# Design review: a minibinder against a Chloroflexota amidase domain-containing protein

Target sequence: MTSLATGGDGGGSIRIPASFNGTYGIKPTQGRVSSYSGVDAPPASNYTSQQGPLTRTVRDSALLLQVVAGYDSRDPGSLRAPTPDFEAAVGRGIEGLRVGYSPDYGYGAVDPQVAQISEKAANVFAELGCSVEEADLKLEGAFDTWFTFFSSNAYLTQGHLLDDPDDPLSWYARWCIEAGSKVTGAEYAKAVGERDRMLQQFGDVFEKYDVLVSPTMAVTAFSTEEYPQKIDGQDPYPNPSWGFLPFTHPINTIGHAAASIPCGFDSDGMPVGLHIVGRHGDEETVLAFSAAFEAARPWVQHRPQVS

Starting binder, 70 residues: SDYITLEGTQILLWLLSVGFSEDRAYDLLKQFLRKRYKANSPDPEGPVDEDQVEDTIDNVRDMYEKNYKQ

Folding the sequences together gives this model.
Amino acid sequence: MTSLATGGDGGGSIRIPASFNGTYGIKPTQGRVSSYSGVDAPPASNYTSQQGPLTRTVRDSALLLQVVAGYDSRDPGSLRAPTPDFEAAVGRGIEGLRVGYSPDYGYGAVDPQVAQISEKAANVFAELGCSVEEADLKLEGAFDTWFTFFSSNAYLTQGHLLDDPDDPLSWYARWCIEAGSKVTGAEYAKAVGERDRMLQQFGDVFEKYDVLVSPTMAVTAFSTEEYPQKIDGQDPYPNPSWGFLPFTHPINTIGHAAASIPCGFDSDGMPVGLHIVGRHGDEETVLAFSAAFEAARPWVQHRPQVS
Amino acid sequence: SDYITLEGTQILLWLLSVGFSEDRAYDLLKQFLRKRYKANSPDPEGPVDEDQVEDTIDNVRDMYEKNYKQ
Repeated sequence: MTSLATGGDGGGSIRIPASFNGTYGIKPTQGRVSSYSGVDAPPASNYTSQQGPLTRTVRDSALLLQVVAGYDSRDPGSLRAPTPDFEAAVGRGIEGLRVGYSPDYGYGAVDPQVAQISEKAANVFAELGCSVEEADLKLEGAFDTWFTFFSSNAYLTQGHLLDDPDDPLSWYARWCIEAGSKVTGAEYAKAVGERDRMLQQFGDVFEKYDVLVSPTMAVTAFSTEEYPQKIDGQDPYPNPSWGFLPFTHPINTIGHAAASIPCGFDSDGMPVGLHIVGRHGDEETVLAFSAAFEAARPWVQHRPQVS
Repeated sequence: SDYITLEGTQILLWLLSVGFSEDRAYDLLKQFLRKRYKANSPDPEGPVDEDQVEDTIDNVRDMYEKNYKQ
């Protein structure tokens, strides 16, 4: 894995590796970075996937975001408003702002060391002049809502590969695409209604807080041989392949900005990430919190030498 | 210095994956490198060493064309 990478985040694909590797990753607001990919792209209807930077430092993410963000007429979902000054946000400061902490989004099983390290990390913001209190957030059903959108889009964009005689799909990709092929219009409409409820729940959170923080991942990195079969003694929901990431996909559903910052290490020396969610369109506040934490608890011992 | 070339190549690949043309992707990479070199300079208010930026771009182009382009 590299110390600087980029990609799309459709369920946490930026924030997951950031957390597992102890790096910084930000999924910007949906539409901040154009998702146009040329003539092979389907209609720009992917509402749950957003390109973003994965870097060693907060400032590098802000710099990359600054150069790539902007309206693109070839992506109707791209944001039309002028691009914020992300570089300035890094130095803005956070004193007096309000932090809501949720240890589990009301539904996720979380490894006890991850929970303890994440809570301690959230309280660093109190040392930096913020109020920090537990947020009331309960997201039962969030995975199923997200998966309806995610799998439907997978079928829309890759469904033609199900009939490819070369069989180019992995088992997990085929499973997801096939699930999407079975989503009815009524089921999709229900998922839209559930998204509207989630938007209301997060709206209530952001009436009280400027950021919502949580663990990024329910566990630290694990062997590629097996997914965790238990998390804090509980069966992972909906199964071991998906139950270790209850915090990332809800943000894809609502389209808000969110980042993962390195915030500690478990007893095996594995990195733990802290998840910072901002209001829709408010990457500036996410970056400001990220930079303030980085300054207080550096995760990079040395900068690369200028070359 | 091999580190900055690897890093720049990863940024270029991402910019291409986002959908920028090669010419635009290199322009955006230059913008990032200028900001990065300026911020890391002993005199960040001084001029950016444009030869250093161009040398990095040349190294990135060589790596990209050798290892990723047909």

The site combines a helical stretch of the target with neighboring loops. Target Leu63, Leu64, Val67 and Val68 form a nonpolar patch, bordered by charged Arg56, Arg59, Asp60 and Glu87 and by a loop carrying Gln51, Gly52 and Pro53. The binder meets this surface with helices 1 and 2.

All structures and binding outcomes here are computed, not measured. Each design is built on, and compared with, the best one so far, called the reference.

## 1. A39V

Binder Ala39, in helix 2, only grazes target Arg59. If A39V is introduced, binding is predicted to improve. Valine packs against Arg59, and its two extra methyl groups probably cover the nonpolar stem of the arginine, which alanine can hardly reach. A39V is carried forward.

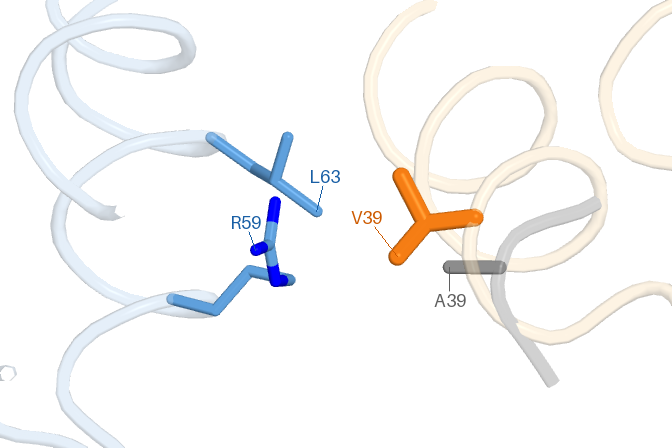
A39V beside target Arg59 and Leu63, with the old side chain in gray, the new one in orange and target residues in blue. These views use one predicted model apiece and draw its polar contacts as dashes; a bond that most other predictions lack is treated as absent in the text.

## 2. R36Y

Binder Arg36, in helix 2, lies against target Asp60 and forms a salt bridge with it. R36Y is expected to improve binding. Tyrosine keeps the packing without the salt bridge, and the pose shifts: binder Glu7 now also rests on Asp60, while binder Trp14 leaves target Pro53. A broad, rigid ring may suit this spot better than a flexible charged chain. R36Y joins the reference.

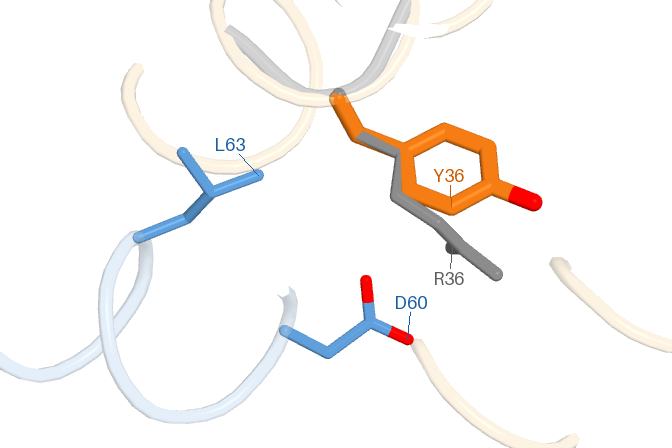
R36Y with target Asp60 and Leu63.

## 3. E7A

Binder Glu7, in helix 1, touches target Asp60 even though both are negatively charged. E7A pushes predicted binding sharply downward. Alanine makes no lasting target contact, and the binder moves, separating its Phe32 from target Asp60 and its Lys35 from target Gln66. Glutamate may help seat the binder in a way that outweighs any repulsion. The reference keeps Glu7.

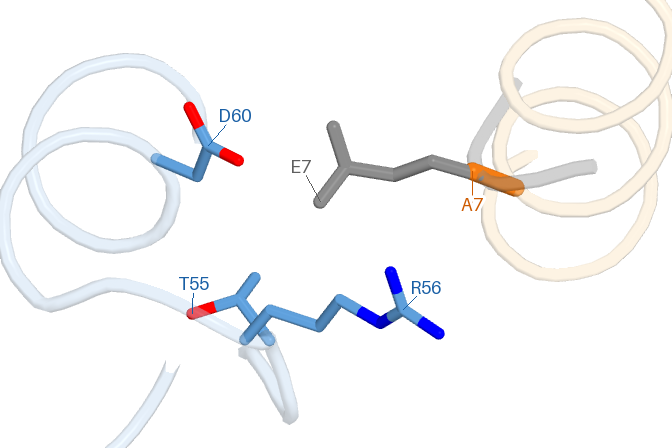
E7A with target Thr55, Arg56 and Asp60.

## 4. D2E

Binder Asp2, at the start of helix 1, has no persistent contact with the target. Relative to the reference, D2E seems to leave predicted complex formation about the same. Glutamate finds no partner either, as is reasonable for a small, charge-preserving change outside the interface. It is not retained.

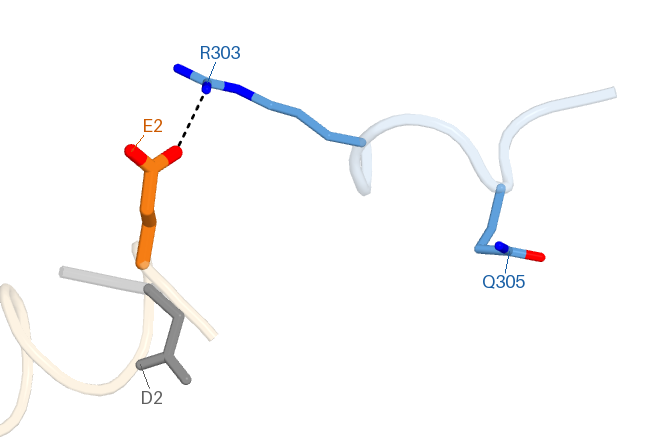
D2E with target Arg303 and Gln305.

## 5. F32W

Binder Phe32, in helix 2, sits against target Asp60, Leu63 and Leu64. With the F32W variant, binding is expected to fall far below the reference. Tryptophan touches the same three residues and adds a hydrogen bond to the Asp60 backbone, but binder Glu7 loses its contact with Asp60. The larger ring may crowd a space that phenylalanine already fills. Phe32 stays.

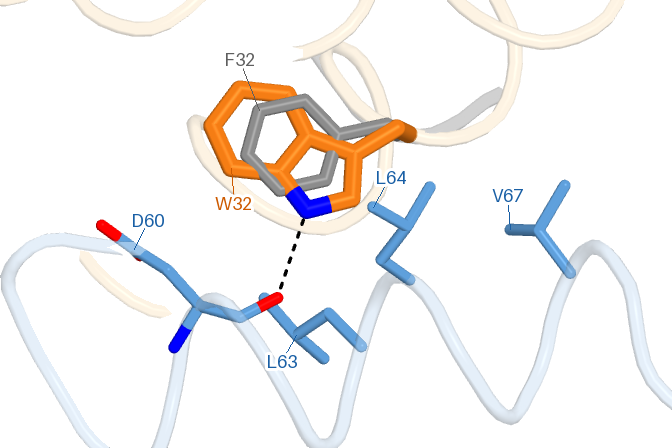
F32W with target Asp60, Leu63, Leu64 and Val67.

## 6. K35R+V39R

In helix 2, binder Lys35 lies across target Leu63, Gln66, Val67 and Glu87, forming a salt bridge with the last, while binder Val39 rests on target Arg59. The likely effect of K35R+V39R is much weaker predicted binding.

Arg35 keeps the salt bridge but no longer packs against Val67 or Glu87. Arg39 gains a salt bridge to target Asp60 while placing its positive charge beside Arg59. Lost packing and repulsion could both contribute, and the pair does not separate them. Neither replacement is kept.

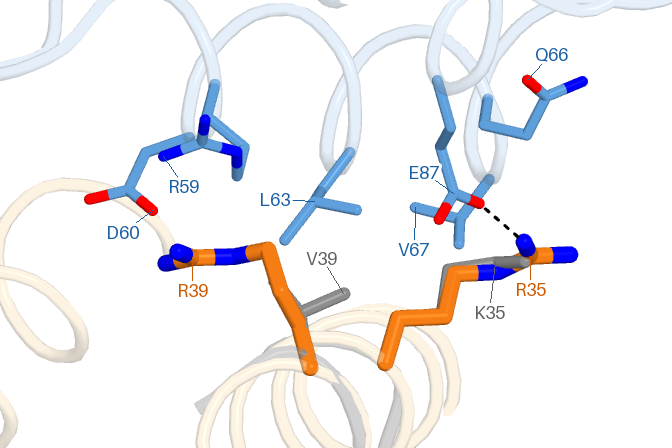
K35R+V39R with target Arg59, Asp60, Leu63, Gln66, Val67 and Glu87.

## 7. V18G+F20R

Binder Val18, in helix 1, contacts target Gln51, and binder Phe20, in the following loop, just brushes target Ser37. If V18G+F20R is introduced, the model predicts better binding.

Gly18 makes only glancing contacts with target Gly7, Ser37 and Gln51, whereas Arg20 hydrogen-bonds to Gln51. Binder Trp14 gains a hydrogen bond from its backbone to Gln51 and returns to target Pro53. Glycine may make room for this polar loop while arginine supplies a donor, though neither can be credited alone. Both enter the reference.

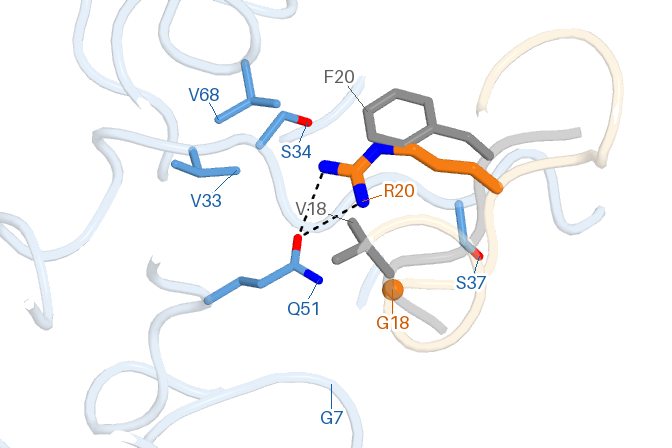
V18G+F20R with target Gly7, Val33, Ser34, Ser37, Gln51 and Val68.

## 8. R20N+K35L

Binder Arg20 hydrogen-bonds to target Gln51, and binder Lys35 pairs with target Glu87 while covering Leu63, Gln66 and Val67. R20N+K35L is expected to weaken binding.

The shorter Asn20 only skims target Ser37, and Leu35 retains just Leu63 and Gln66. Binder Val39 picks up Glu87, but binder Trp14 loses its backbone bond to Gln51 and its contact with target Pro53. Giving up polar links at both ends of the interface plausibly explains the decline, with each share unknown. The reference is unchanged.

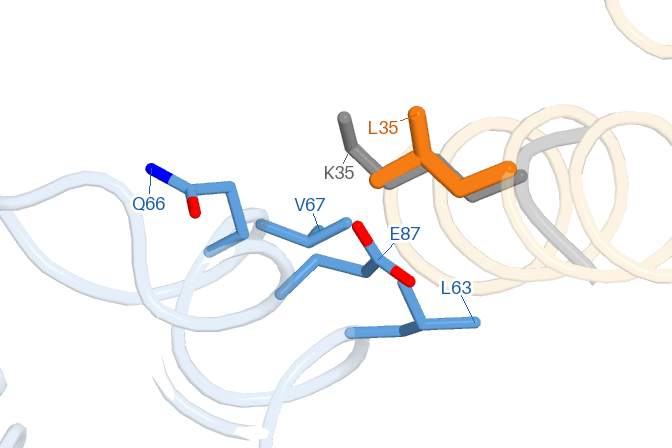
The K35L replacement with target Leu63, Gln66, Val67 and Glu87.

## 9. Y36M

Binder Tyr36 rests on target Asp60. In the prediction, Y36M drives binding steeply downward. Methionine hardly reaches target Asp60 or Leu63, and binder Glu7 also comes off Asp60. Since tyrosine outperforms both arginine and methionine, its flat ring probably offers a surface that flexible chains do not. Tyr36 remains.

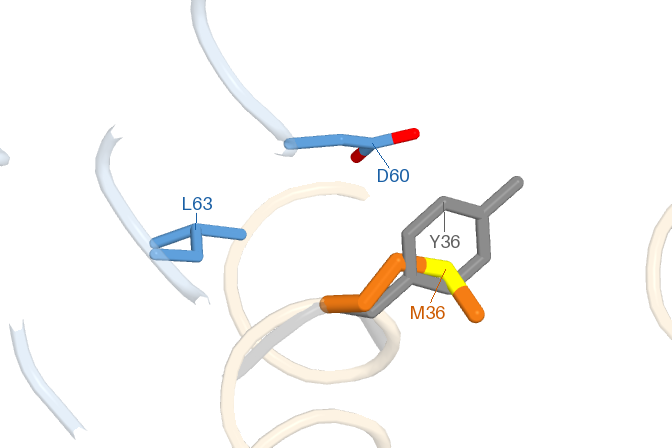
Y36M with target Asp60 and Leu63.

## 10. E7A

Binder Glu7 still lies against target Asp60 in the reference, which now includes Gly18 and Arg20. Relative to it, E7A seems to strongly disfavor complex formation in the model. Alanine again has no steady partner, and this time binder Trp14 loses its backbone bond to target Gln51 and its packing on Pro53. A similar penalty in two backgrounds suggests that Glu7 supports the wider interface. It is retained.

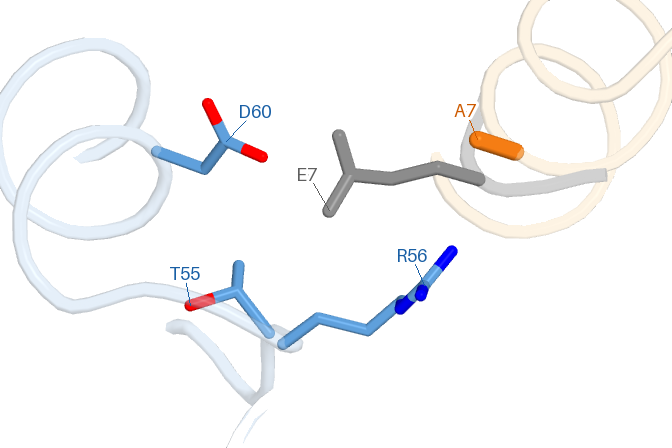
E7A in the later reference, with target Thr55, Arg56 and Asp60.

## 11. L28M

Binder Leu28, in helix 2, contacts target Val67. For the L28M variant, binding is expected to stay roughly level with the reference. Methionine reaches target Val68 as well as Val67, but the added contact brings no clear gain. Either nonpolar chain appears adequate for this part of the patch, and Leu28 stays.

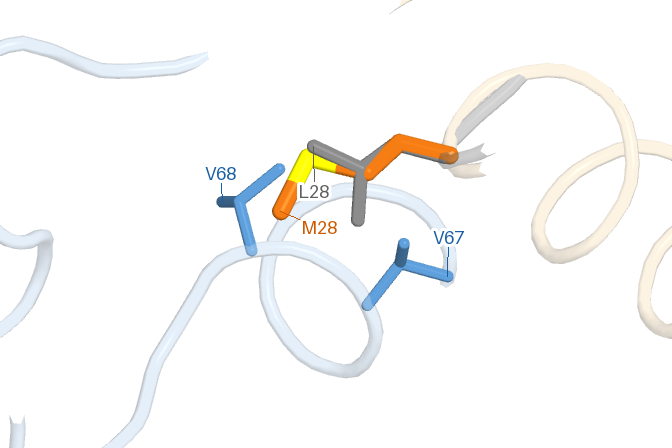
L28M with target Val67 and Val68.

## 12. F32L

Binder Phe32 spans target Asp60, Leu63 and Leu64. The predicted effect of F32L is that binding gets far weaker. The model cannot place this binder reliably, so its contacts cannot be read. With tryptophan also disfavored, the position probably needs phenylalanine's particular size and shape, beyond being nonpolar. F32L is dropped.

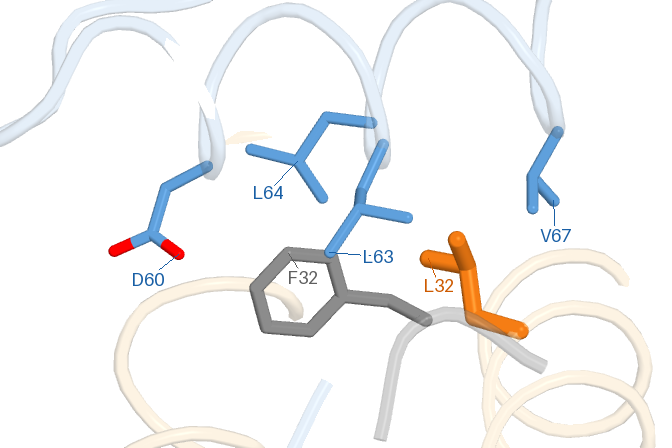
F32L with target Asp60, Leu63, Leu64 and Val67.

## 13. E7K+L15Y

In helix 1, binder Glu7 touches target Asp60, and binder Leu15 lightly brushes target Val68. If E7K+L15Y is introduced, binding is predicted to weaken greatly. No dependable pose emerges, so there is no evidence that lysine pairs with Asp60. Losing Glu7 could be enough, judging from E7A, but the bulk of Tyr15 may also matter. Neither replacement goes forward.

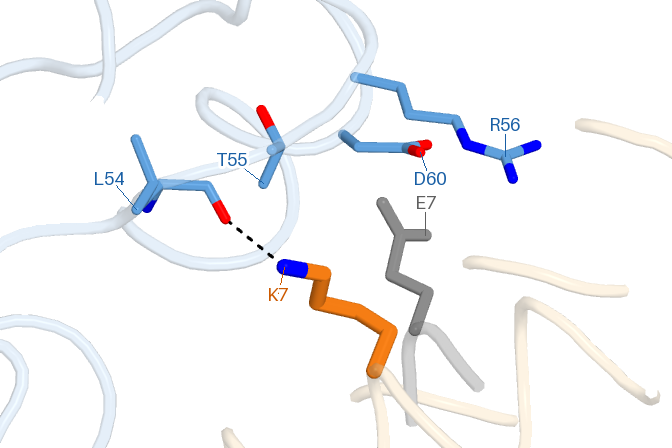
The E7K replacement with target Leu54, Thr55, Arg56 and Asp60.

## 14. E7Q+I11L

Binder Glu7 sits against target Asp60, and binder Ile11, one helical turn along, against target Leu64. E7Q+I11L is expected to weaken binding substantially.

Both new residues pack on Leu64, and the pose changes. Binder Tyr3 gains hydrogen bonds to target Asp60 and the Arg56 backbone, and binder Trp14 reaches target Val33. However, Trp14 loses its bonds to target Gln51 and Gly52, and binder Arg20 loses its bond to Gln51. The new seating seems to sacrifice the grip on this loop, and either replacement could be responsible. Both are discarded.

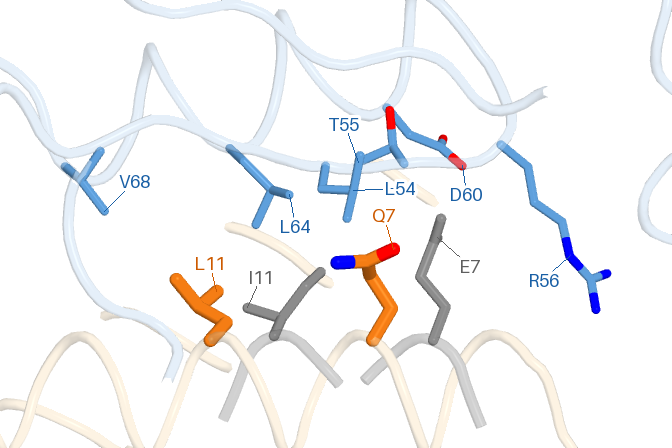
E7Q+I11L with target Leu54, Thr55, Arg56, Asp60, Leu64 and Val68.

## 15. F32W

Binder Phe32 contacts target Asp60, Leu63 and Leu64, as it did before Gly18 and Arg20 arrived. F32W pushes predicted binding downward, though less severely than in design 5. Tryptophan again bonds to the Asp60 backbone, and binder Tyr3 gains a hydrogen bond to Asp60, but binder Glu7 and Tyr36 both lose their packing there. This again suggests that the larger ring displaces useful neighbors. Phe32 is kept.

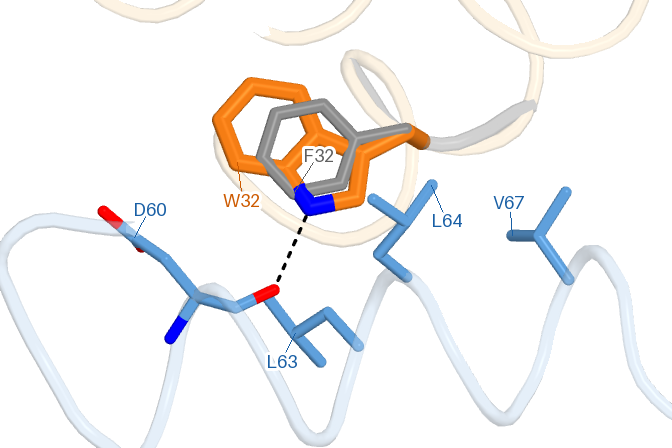
F32W in the later reference, with target Asp60, Leu63, Leu64 and Val67.

## 16. Q31P

Binder Gln31, within helix 2, rests on target Val67. Relative to the reference, Q31P is predicted to disfavor complex formation. Proline still touches Val67, so the contacts do not explain the result. It lacks the backbone NH needed for helical hydrogen bonding and may strain the helix just before binder Phe32. Gln31 stays.

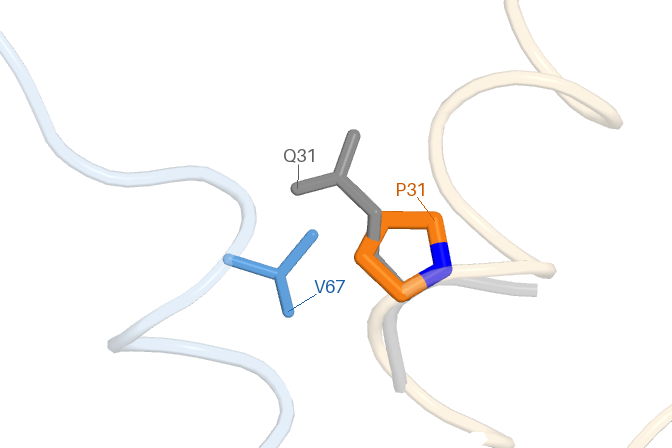
Q31P with target Val67.

## 17. E7D

Binder Glu7 reaches target Asp60, placing two acidic groups close together. With the E7D variant, binding is expected to decrease relative to the reference. Aspartate holds no steady target contact, and the pose shifts, pulling binder Ile11 off target Leu64 and binder Phe32 off Asp60. The charge is preserved, so glutamate's extra length, or its greater preference for helices, probably matters. E7D is not adopted.

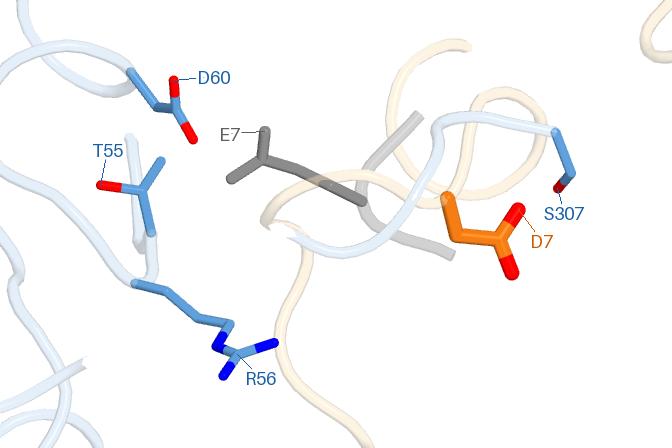
E7D with target Thr55, Arg56, Asp60 and Ser307.

## The final design

The best overall is design 7, which carries V18G+F20R+R36Y+A39V. It is predicted to bind far better than the starting binder, and the model is confident in its interface.

Final sequence: SDYITLEGTQILLWLLSGGRSEDRAYDLLKQFLRKYYKVNSPDPEGPVDEDQVEDTIDNVRDMYEKNYKQ

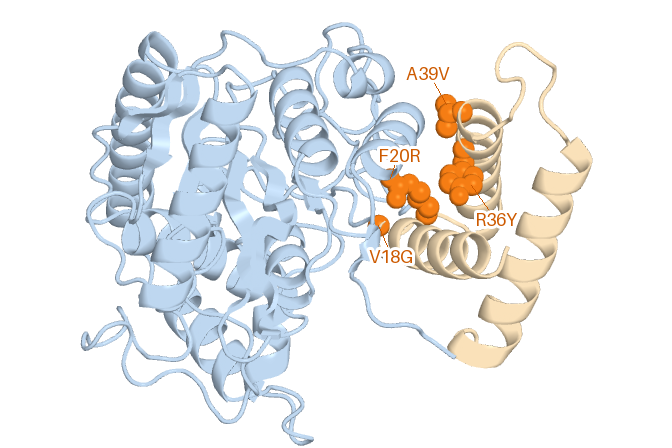
The whole final complex, with the target in pale blue, the binder in pale orange and side chains that differ from the start as orange spheres.

## What this target wants from a binder

The predictions favor close-fitting side chains around target Asp60 and the adjoining nonpolar patch. That means phenylalanine at binder position 32, tyrosine at 36, and valine at 39 against target Arg59 and Leu63. Binder position 7 favors glutamate despite the like charge of Asp60. Every design replacing it fares worse, although only alanine and aspartate are tested alone, and the contacts do not fully explain the preference.

At the target's Gln51 loop, the favored arrangement is binder Gly18 and Arg20 together, alongside Trp14, which hydrogen-bonds to the loop and packs on target Pro53, Leu64 and Val68. At the other end, binder Lys35 supplies both nonpolar contact and a salt bridge to target Glu87, though its alternatives appear only in pairs. Binder Tyr3, against target Arg56 and Arg303, and Ile11, against target Leu64, also contribute contacts, but neither they nor Trp14 are varied alone. Binder position 28 accepts leucine or methionine, and position 2 either acid.

The predictions argue against a larger or smaller side chain at binder position 32, a flexible one at 36, proline at 31, and arginines at 35 and 39 together. They also caution against judging a replacement by charge matching or added hydrogen bonds alone, since designs that gain a polar bond to target Asp60 still lose predicted binding when other contacts give way.